Scientist: The target is a Toprim domain-containing protein from unclassified Theionarchaea: MKENVLTLIESLKKEESAIILVEGQRDVVALRKLGINHDIKKISGKRVFDDLSFLKGKNVIILTDFDRNGRALFKRIRNELEVMGFSPNVYYWQQLKNATKGQIKGIEELSQFSE

The starting antibody Fv, numbered sequentially along each chain, is: VH: QVQLVQSGAEVKKPGASVKVSCKASGYTFGPYYISWVRQAPGQGLEWMGVIGADGTARYAQKLQGRVTMTTDTSTSTAYMELRSLRSDDTAVYYCARNYQYGIDVWGQGTTVTVSS VL: DIQMTQSPSSLSASVGDRVTITCRASEDVKFFLSWYQQKPGKAPKLLIYAADNLETGVPSRFSGSGSGTDFTLTISSLQPEDFATYYCQQAFGYRTFGQGTKLEIK

The two are predicted to dock like this:
Amino acid sequence: MKENVLTLIESLKKEESAIILVEGQRDVVALRKLGINHDIKKISGKRVFDDLSFLKGKNVIILTDFDRNGRALFKRIRNELEVMGFSPNVYYWQQLKNATKGQIKGIEELSQFSE
Amino acid sequence: QVQLVQSGAEVKKPGASVKVSCKASGYTFGPYYISWVRQAPGQGLEWMGVIGADGTARYAQKLQGRVTMTTDTSTSTAYMELRSLRSDDTAVYYCARNYQYGIDVWGQGTTVTVSS
Amino acid sequence: DIQMTQSPSSLSASVGDRVTITCRASEDVKFFLSWYQQKPGKAPKLLIYAADNLETGVPSRFSGSGSGTDFTLTISSLQPEDFATYYCQQAFGYRTFGQGTKLEIK
């Protein structure tokens, strides 16, 4: 599990022009502890965002939690972005969910792998 | 060497179906979407739809109900099936990789001819 | 569906000319507009994405501008290899191509 998670994190660091969409501030902190330096935007609940200009030209990556609510939010955010013409990168969410199955419920908990 | 390689040309009669394959190589299939675009002889490009590697698809309204797009992640292959073919479905059919806001890698095209 | 109208539908120009092709959307598409080049018998090639971003490997003589409903592709100094058909595509919601602009040698 740990080796697979760290491999995915190293691959994520190498993504070009990335912006990561997360649920909250604790997720931001966890990703920073893992050495992720990409732009990170918090999802503000009901709508993805009021202004899409910050996404222009970016590789949009969705990282919501892996529990029931996080999976529902992932599906909704992906759909909203696709309708608006984005092709959001869903790979890291899917792979991290699979690599951590049953042991991690959310992005915040990934910081446990940072040393 | 990102490549999309499509299945070969097809000749069909009206009312039949056609299924075109699109095999991806040289990149990780899962993060990317595949668009399908067709071009009738002497005409412009017509977007048909887009599918994510997980099978989530969106179709052009004109084709809704006649088109089905699928993926097989284990073979890195996308498929487009068009049913109830008409003579005005004669076209070159392209698969293409969606990158951010555009279509950055195109397959070689598959010619489908619908004639009685 | 959002309709995309290109102008002109065809044009003749000489090597070295500055060429401008416009694309008008029937509804506001924000910055979700891309430009493609297609040569006979070939698949299209992406030139510009998100209205004004130059795709990697595309010569700097190509540029895009605009937002909302009015967009422009400009070739600052036309080269022999630039004679082709050009398409705009909106990607806001469902995707729609313009009808194309054929650029011919004068």

Colleague: All structures and binding changes here are computed predictions, not measurements.

Scientist: What is the expected outcome of heavy-chain Y101D with light-chain D52G and A91T?

Colleague: Probably much weaker binding. In the parent, heavy-chain Y101 hydrogen-bonds to the backbone of target L55, G57 and K58, light-chain D52 forms a salt bridge with target K56, and light-chain A91 bonds backbone to backbone with target G85. The mutant has no reliable modelled placement, so the cause is unresolved.

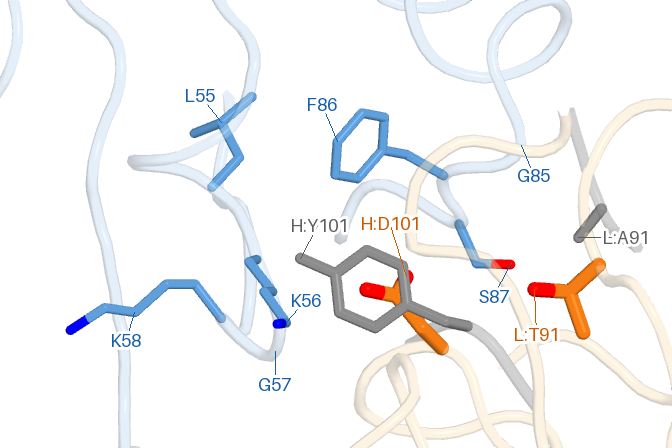
Heavy-chain Y101D and light-chain A91T near target L55–K58 and G85–S87, with old side chains gray, new ones orange and target residues blue. In every panel, a dashed line is a polar contact in that particular model; the text follows the consensus of the predictions, so the two can differ.

Scientist: How would you classify heavy-chain P31S with light-chain A50D and G93L?

Colleague: Strongly detrimental, as predicted. Originally, heavy-chain P31 rests on target Y91, light-chain A50 touches target K56, and light-chain G93 shares a backbone hydrogen bond with target V83. This mutant also fails to dock convincingly, leaving no substitution individually to blame.

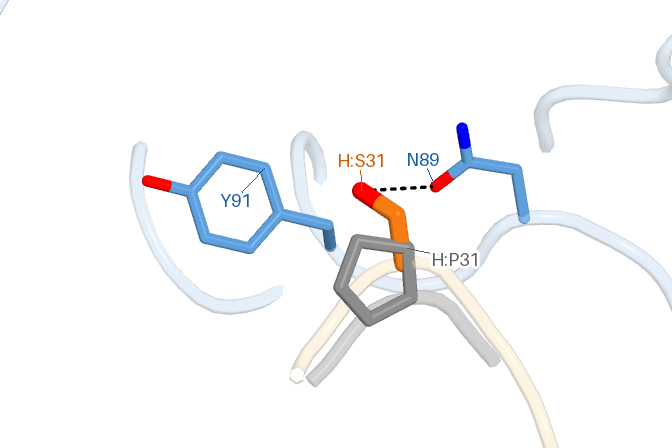
Heavy-chain P31S near target N89 and Y91.

Scientist: Give me a call on heavy-chain G30S and P31W with light-chain R95H.

Colleague: Cut; predicted binding falls steeply. Heavy-chain G30 has no stable contact, but the mutant also replaces the proline against target Y91 and the light-chain arginine bonded to target G85's backbone. Its position is too uncertain to assign new contacts.

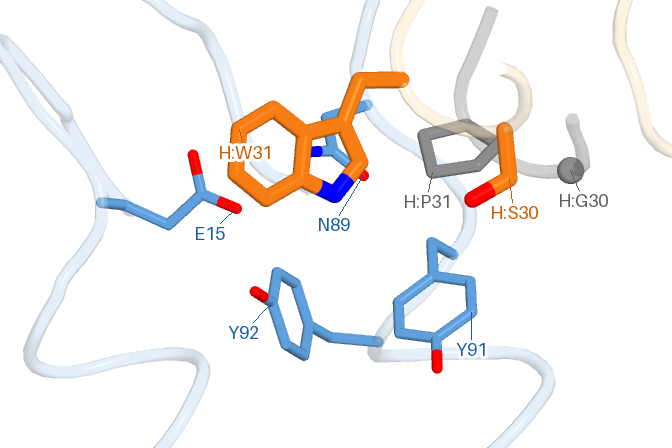
Heavy-chain P31W and G30S near target E15, N89, Y91 and Y92.

Scientist: If the parent acquires heavy-chain P31K, T56N and Y99H, which way does binding move?

Colleague: Sharply upward, most likely, making this the new parent. In CDR-H1, K31 keeps the contact with target Y91 and adds a salt bridge to E15 and a hydrogen bond to Y92. In CDR-H2, N56 settles against target R78, which threonine only grazed. Position 99 has no stable contact either way, and heavy-chain Y33 loses its bonds to target R78 and P88. Lysine's reach and charge plausibly help, though its contribution isn't isolated.

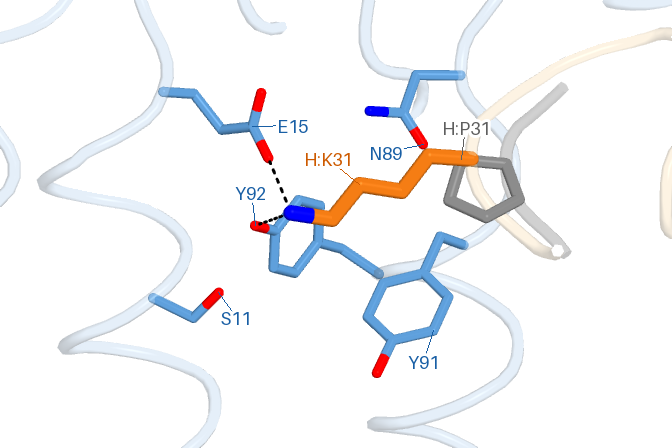
Heavy-chain P31K near target S11, E15, N89, Y91 and Y92.

Scientist: Do heavy-chain G52S and light-chain R95K reduce binding?

Colleague: No, predicted binding increases, and both carry forward. Serine's hydroxyl bonds to target R78, where glycine offered nothing. Light-chain K95 bonds to target G85's backbone, which the parent's arginine now only brushes. Heavy-chain Y33 regains target R78 and heavy-chain D54 reaches target Q94, although heavy-chain N56 slips off R78. A richer polar network may explain the gain.

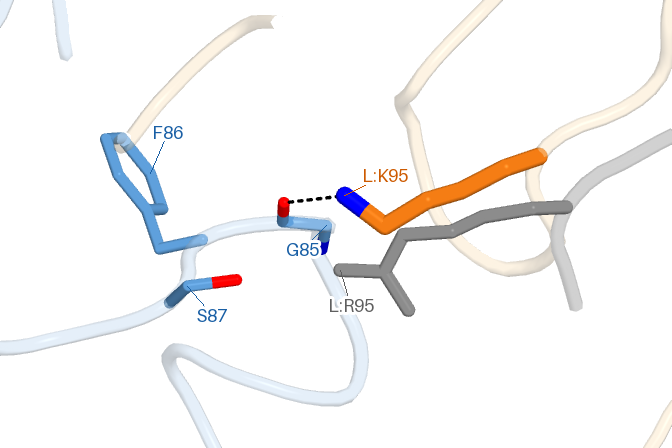
Light-chain R95K near target G85, F86 and S87.

Scientist: What should I expect from heavy-chain Y33F with light-chain F32Y and G93N?

Colleague: Probably greatly diminished binding. Phenylalanine lacks the hydroxyl with which heavy-chain Y33 bonds to target R78 and E82. Light-chain F32Y adds one against the hydrophobic target L52 and F86, while G93N alters the residue bonded to target V83's backbone. No dependable complex emerges, so these remain suspects only.

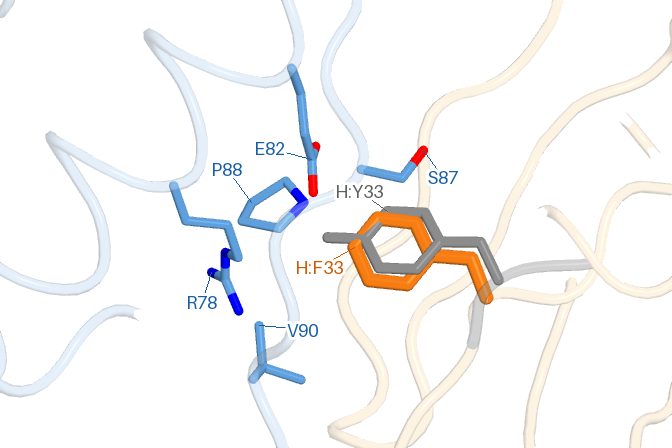
Heavy-chain Y33F near target R78, E82, S87, P88 and V90.

Scientist: Are heavy-chain S52D and N56S enhancing, neutral or detrimental?

Colleague: Very detrimental in the prediction. D52 turns serine's hydrogen bond with target R78 into a salt bridge, and position 56 switches its bond from target E82 to R78. Light-chain K95 loses target G85. Perhaps another carboxylate near heavy-chain D54 and target E82 is costly, but the contacts don't readily explain so large a drop.

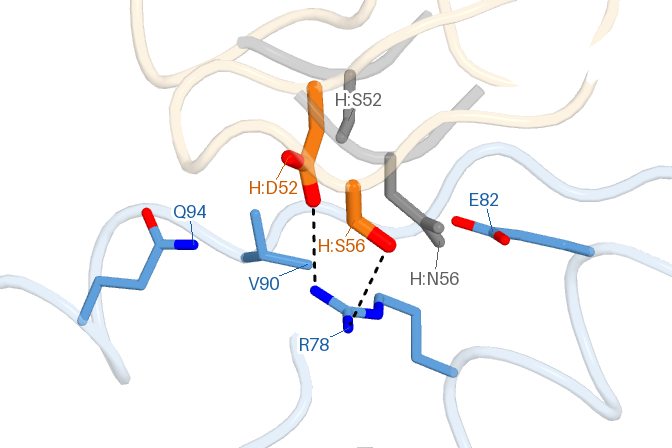
Heavy-chain S52D and N56S near target R78, E82, V90 and Q94.

Scientist: Keep or cut heavy-chain T28D and K31R?

Colleague: Cut; modelled binding worsens. Aspartate gives up threonine's packing on target Y91. Arginine keeps the bonds to target E15 and Y92 and adds one to S11, but loses lysine's packing on N89 and Y92. Lost packing may outweigh the extra bond.

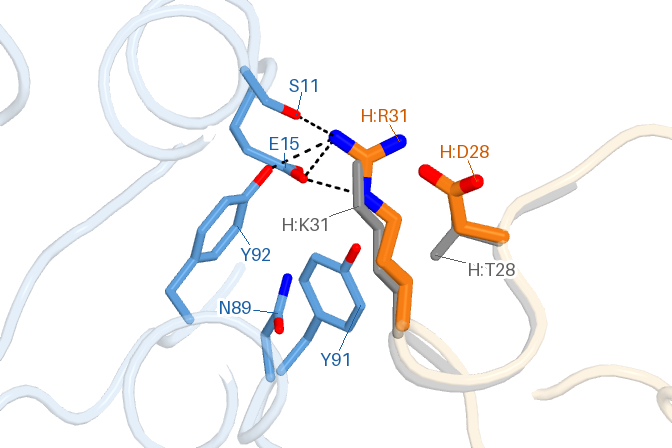
Heavy-chain K31R and T28D near target S11, E15, N89, Y91 and Y92.

Scientist: Where would heavy-chain R58F with light-chain G93A take binding?

Colleague: Probably nowhere much, so the parent stays. Heavy-chain position 58 trades packing on target V83 for E82. Light-chain A93 loses the backbone bond to V83 and merely skims target M84, while heavy-chain Y33 loses its bond to target R78. These shifts appear tolerable together.

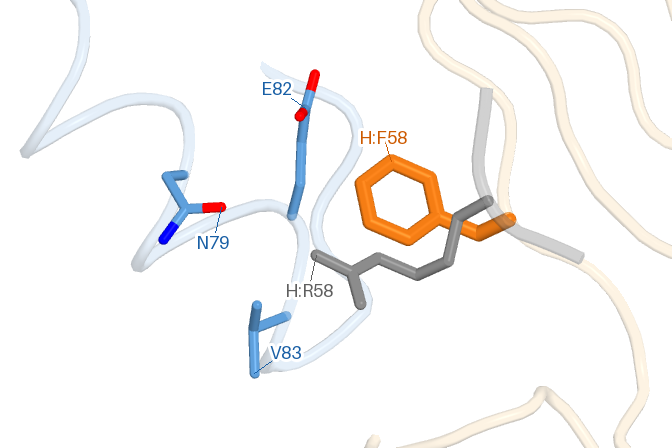
Heavy-chain R58F near target N79, E82 and V83.

Scientist: Do heavy-chain G102Y and light-chain N53F weaken binding?

Colleague: No, they are predicted to strengthen it, and this becomes the parent. In CDR-L2, F53 lies against target K56 and G57, where asparagine hardly reached K56; a ring suits lysine's hydrocarbon stem. Heavy-chain position 102 has no stable contact before or after, yet CDR-H3 contacts shift: H99 meets target N59 and Q100 bonds to target S87, while Y101 lets go of target L55 and K56. Either substitution could be responsible.

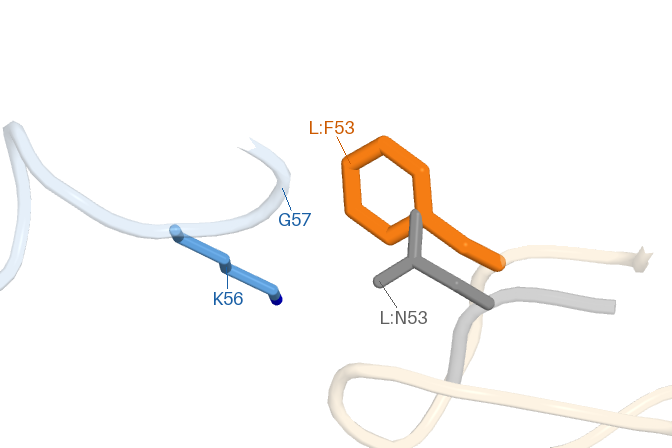
Light-chain N53F near target K56 and G57.

Scientist: What is the likely outcome of light-chain F31Y, F32L and G93L?

Colleague: Probably unchanged binding, so none is kept. Y31 gains hydrogen bonds to the backbone of target L52 and K56 but stops packing on L55. The smaller L32 retains target F86 and loses L52, and L93 forfeits glycine's backbone bond, now with target M84. Gains and losses may cancel.

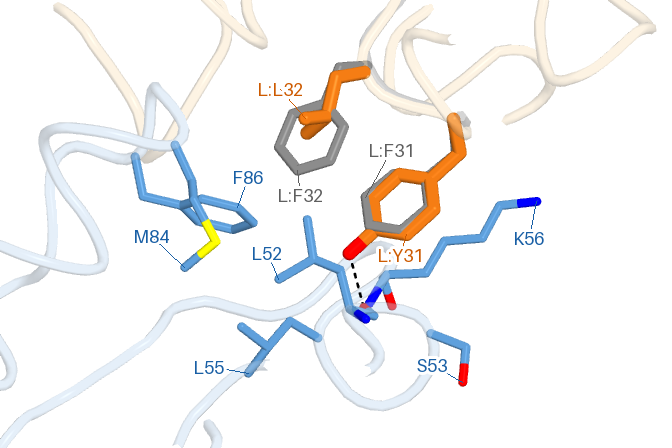
Light-chain F31Y and F32L near target L52, S53, L55, K56, M84 and F86.

Scientist: How do you classify heavy-chain Y33N with light-chain K30V?

Colleague: Predicted to be severely detrimental. Heavy-chain N33 bonds to target S87 but loses tyrosine's bonds to R78 and E82, presumably being too short. Light-chain V30 scarcely reaches target L52, which lysine packed against. Both mutants replacing Y33 fare badly, suggesting it matters, though neither changes it alone.

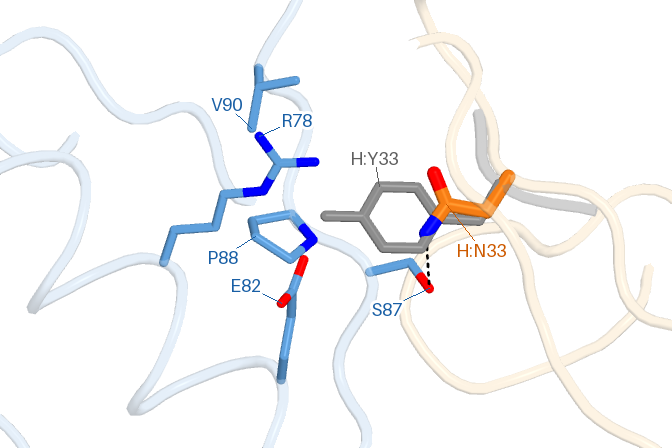
Heavy-chain Y33N near target R78, E82, S87, P88 and V90.

Scientist: Your call on heavy-chain T28I and N56R?

Colleague: Indifferent; predicted binding is flat and the parent stands. Isoleucine packs on target Y91 as threonine does. Arginine replaces the hydrogen bond to target E82 with a salt bridge, but brings its positive charge against target R78, possibly offsetting the benefit.

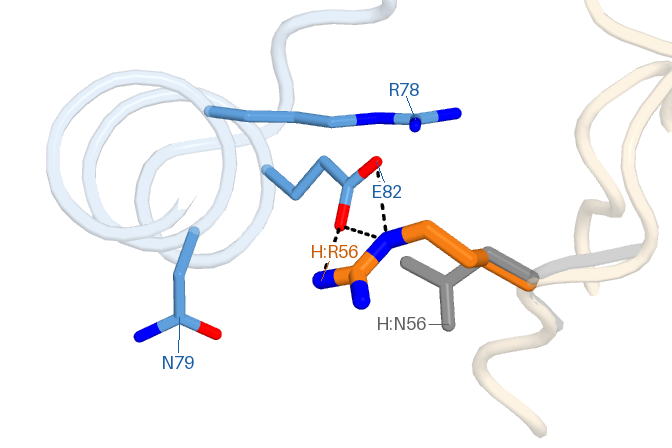
Heavy-chain N56R near target R78, N79 and E82.

Scientist: Suppose the parent takes light-chain F92Y and G93Q. Which way does binding go?

Colleague: Most likely it stays level, so neither is adopted. Either ring at 92 only grazes target L52 and M84. Q93 preserves the bond to M84, which runs between backbones and needs no particular side chain.

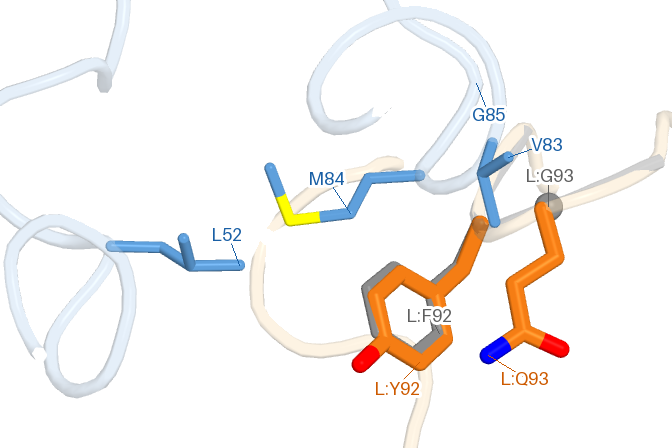
Light-chain G93Q and F92Y near target L52, V83, M84 and G85.

Scientist: Do heavy-chain K31G and N56T with light-chain K95R reduce binding?

Colleague: Yes, predicted binding drops, and the parent remains. Glycine surrenders lysine's bonds to target E15 and Y92 and its packing on Y91. Threonine loses the bond to target E82, while light-chain R95 still bonds to target G85. The heavy-chain losses seem the likelier cause.

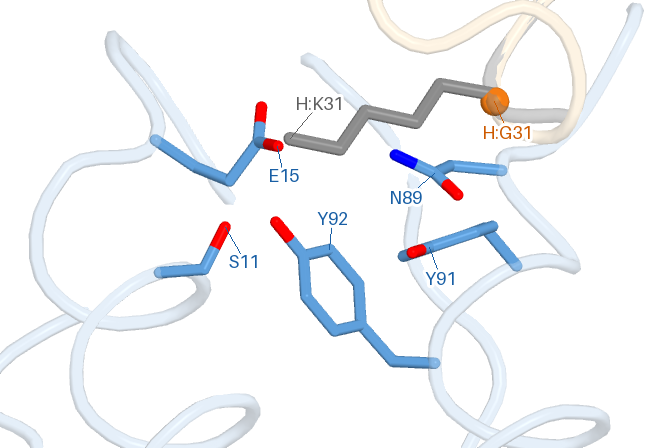
Heavy-chain K31G near target S11, E15, N89, Y91 and Y92.

Scientist: Which design is best overall?

Colleague: The one carrying heavy-chain P31K, G52S, T56N, Y99H and G102Y with light-chain N53F and R95K. Its interface is confidently modelled, and its predicted binding is far better than the start's.

Its sequence is: VH: QVQLVQSGAEVKKPGASVKVSCKASGYTFGKYYISWVRQAPGQGLEWMGVISADGNARYAQKLQGRVTMTTDTSTSTAYMELRSLRSDDTAVYYCARNHQYYIDVWGQGTTVTVSS VL: DIQMTQSPSSLSASVGDRVTITCRASEDVKFFLSWYQQKPGKAPKLLIYAADFLETGVPSRFSGSGSGTDFTLTISSLQPEDFATYYCQQAFGYKTFGQGTKLEIK

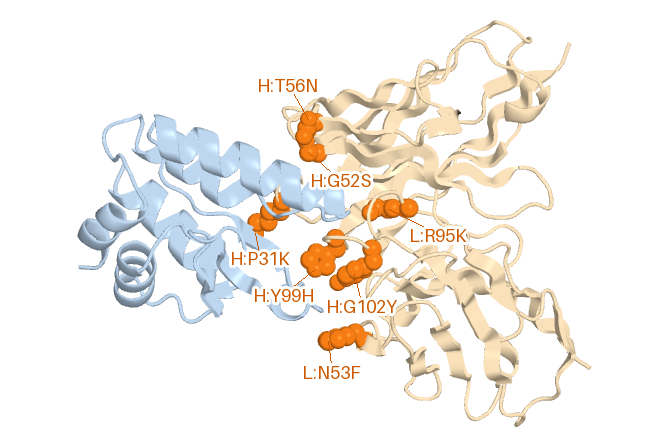
The final complex, with target pale blue, binder pale orange and side chains that differ from the start as orange spheres.

Scientist: What does this target want from a binder?

Colleague: The predictions favor heavy-chain lysine at 31, spanning target E15, Y91 and Y92, with an uncharged residue at 28 packing on Y91. Target R78 and E82 suit a polar heavy-chain network of Y33, S52, D54 and N56, while CDR-H3 meets target N59, F86 and S87.

On the light chain, they favor hydrophobic side chains at 31 and 32 against target L52 and F86, D52 and F53 around target K56, and K95 bonding to target G85's backbone. Light-chain 92 and 93 look permissive.

Since the substitutions come in groups, the warnings are inferences: avoid stripping heavy-chain Y33 of its hydroxyl or reach, replacing heavy-chain K31, or adding aspartate at heavy-chain 28, 52 or 101. An extra salt bridge alone doesn't ensure better predicted binding.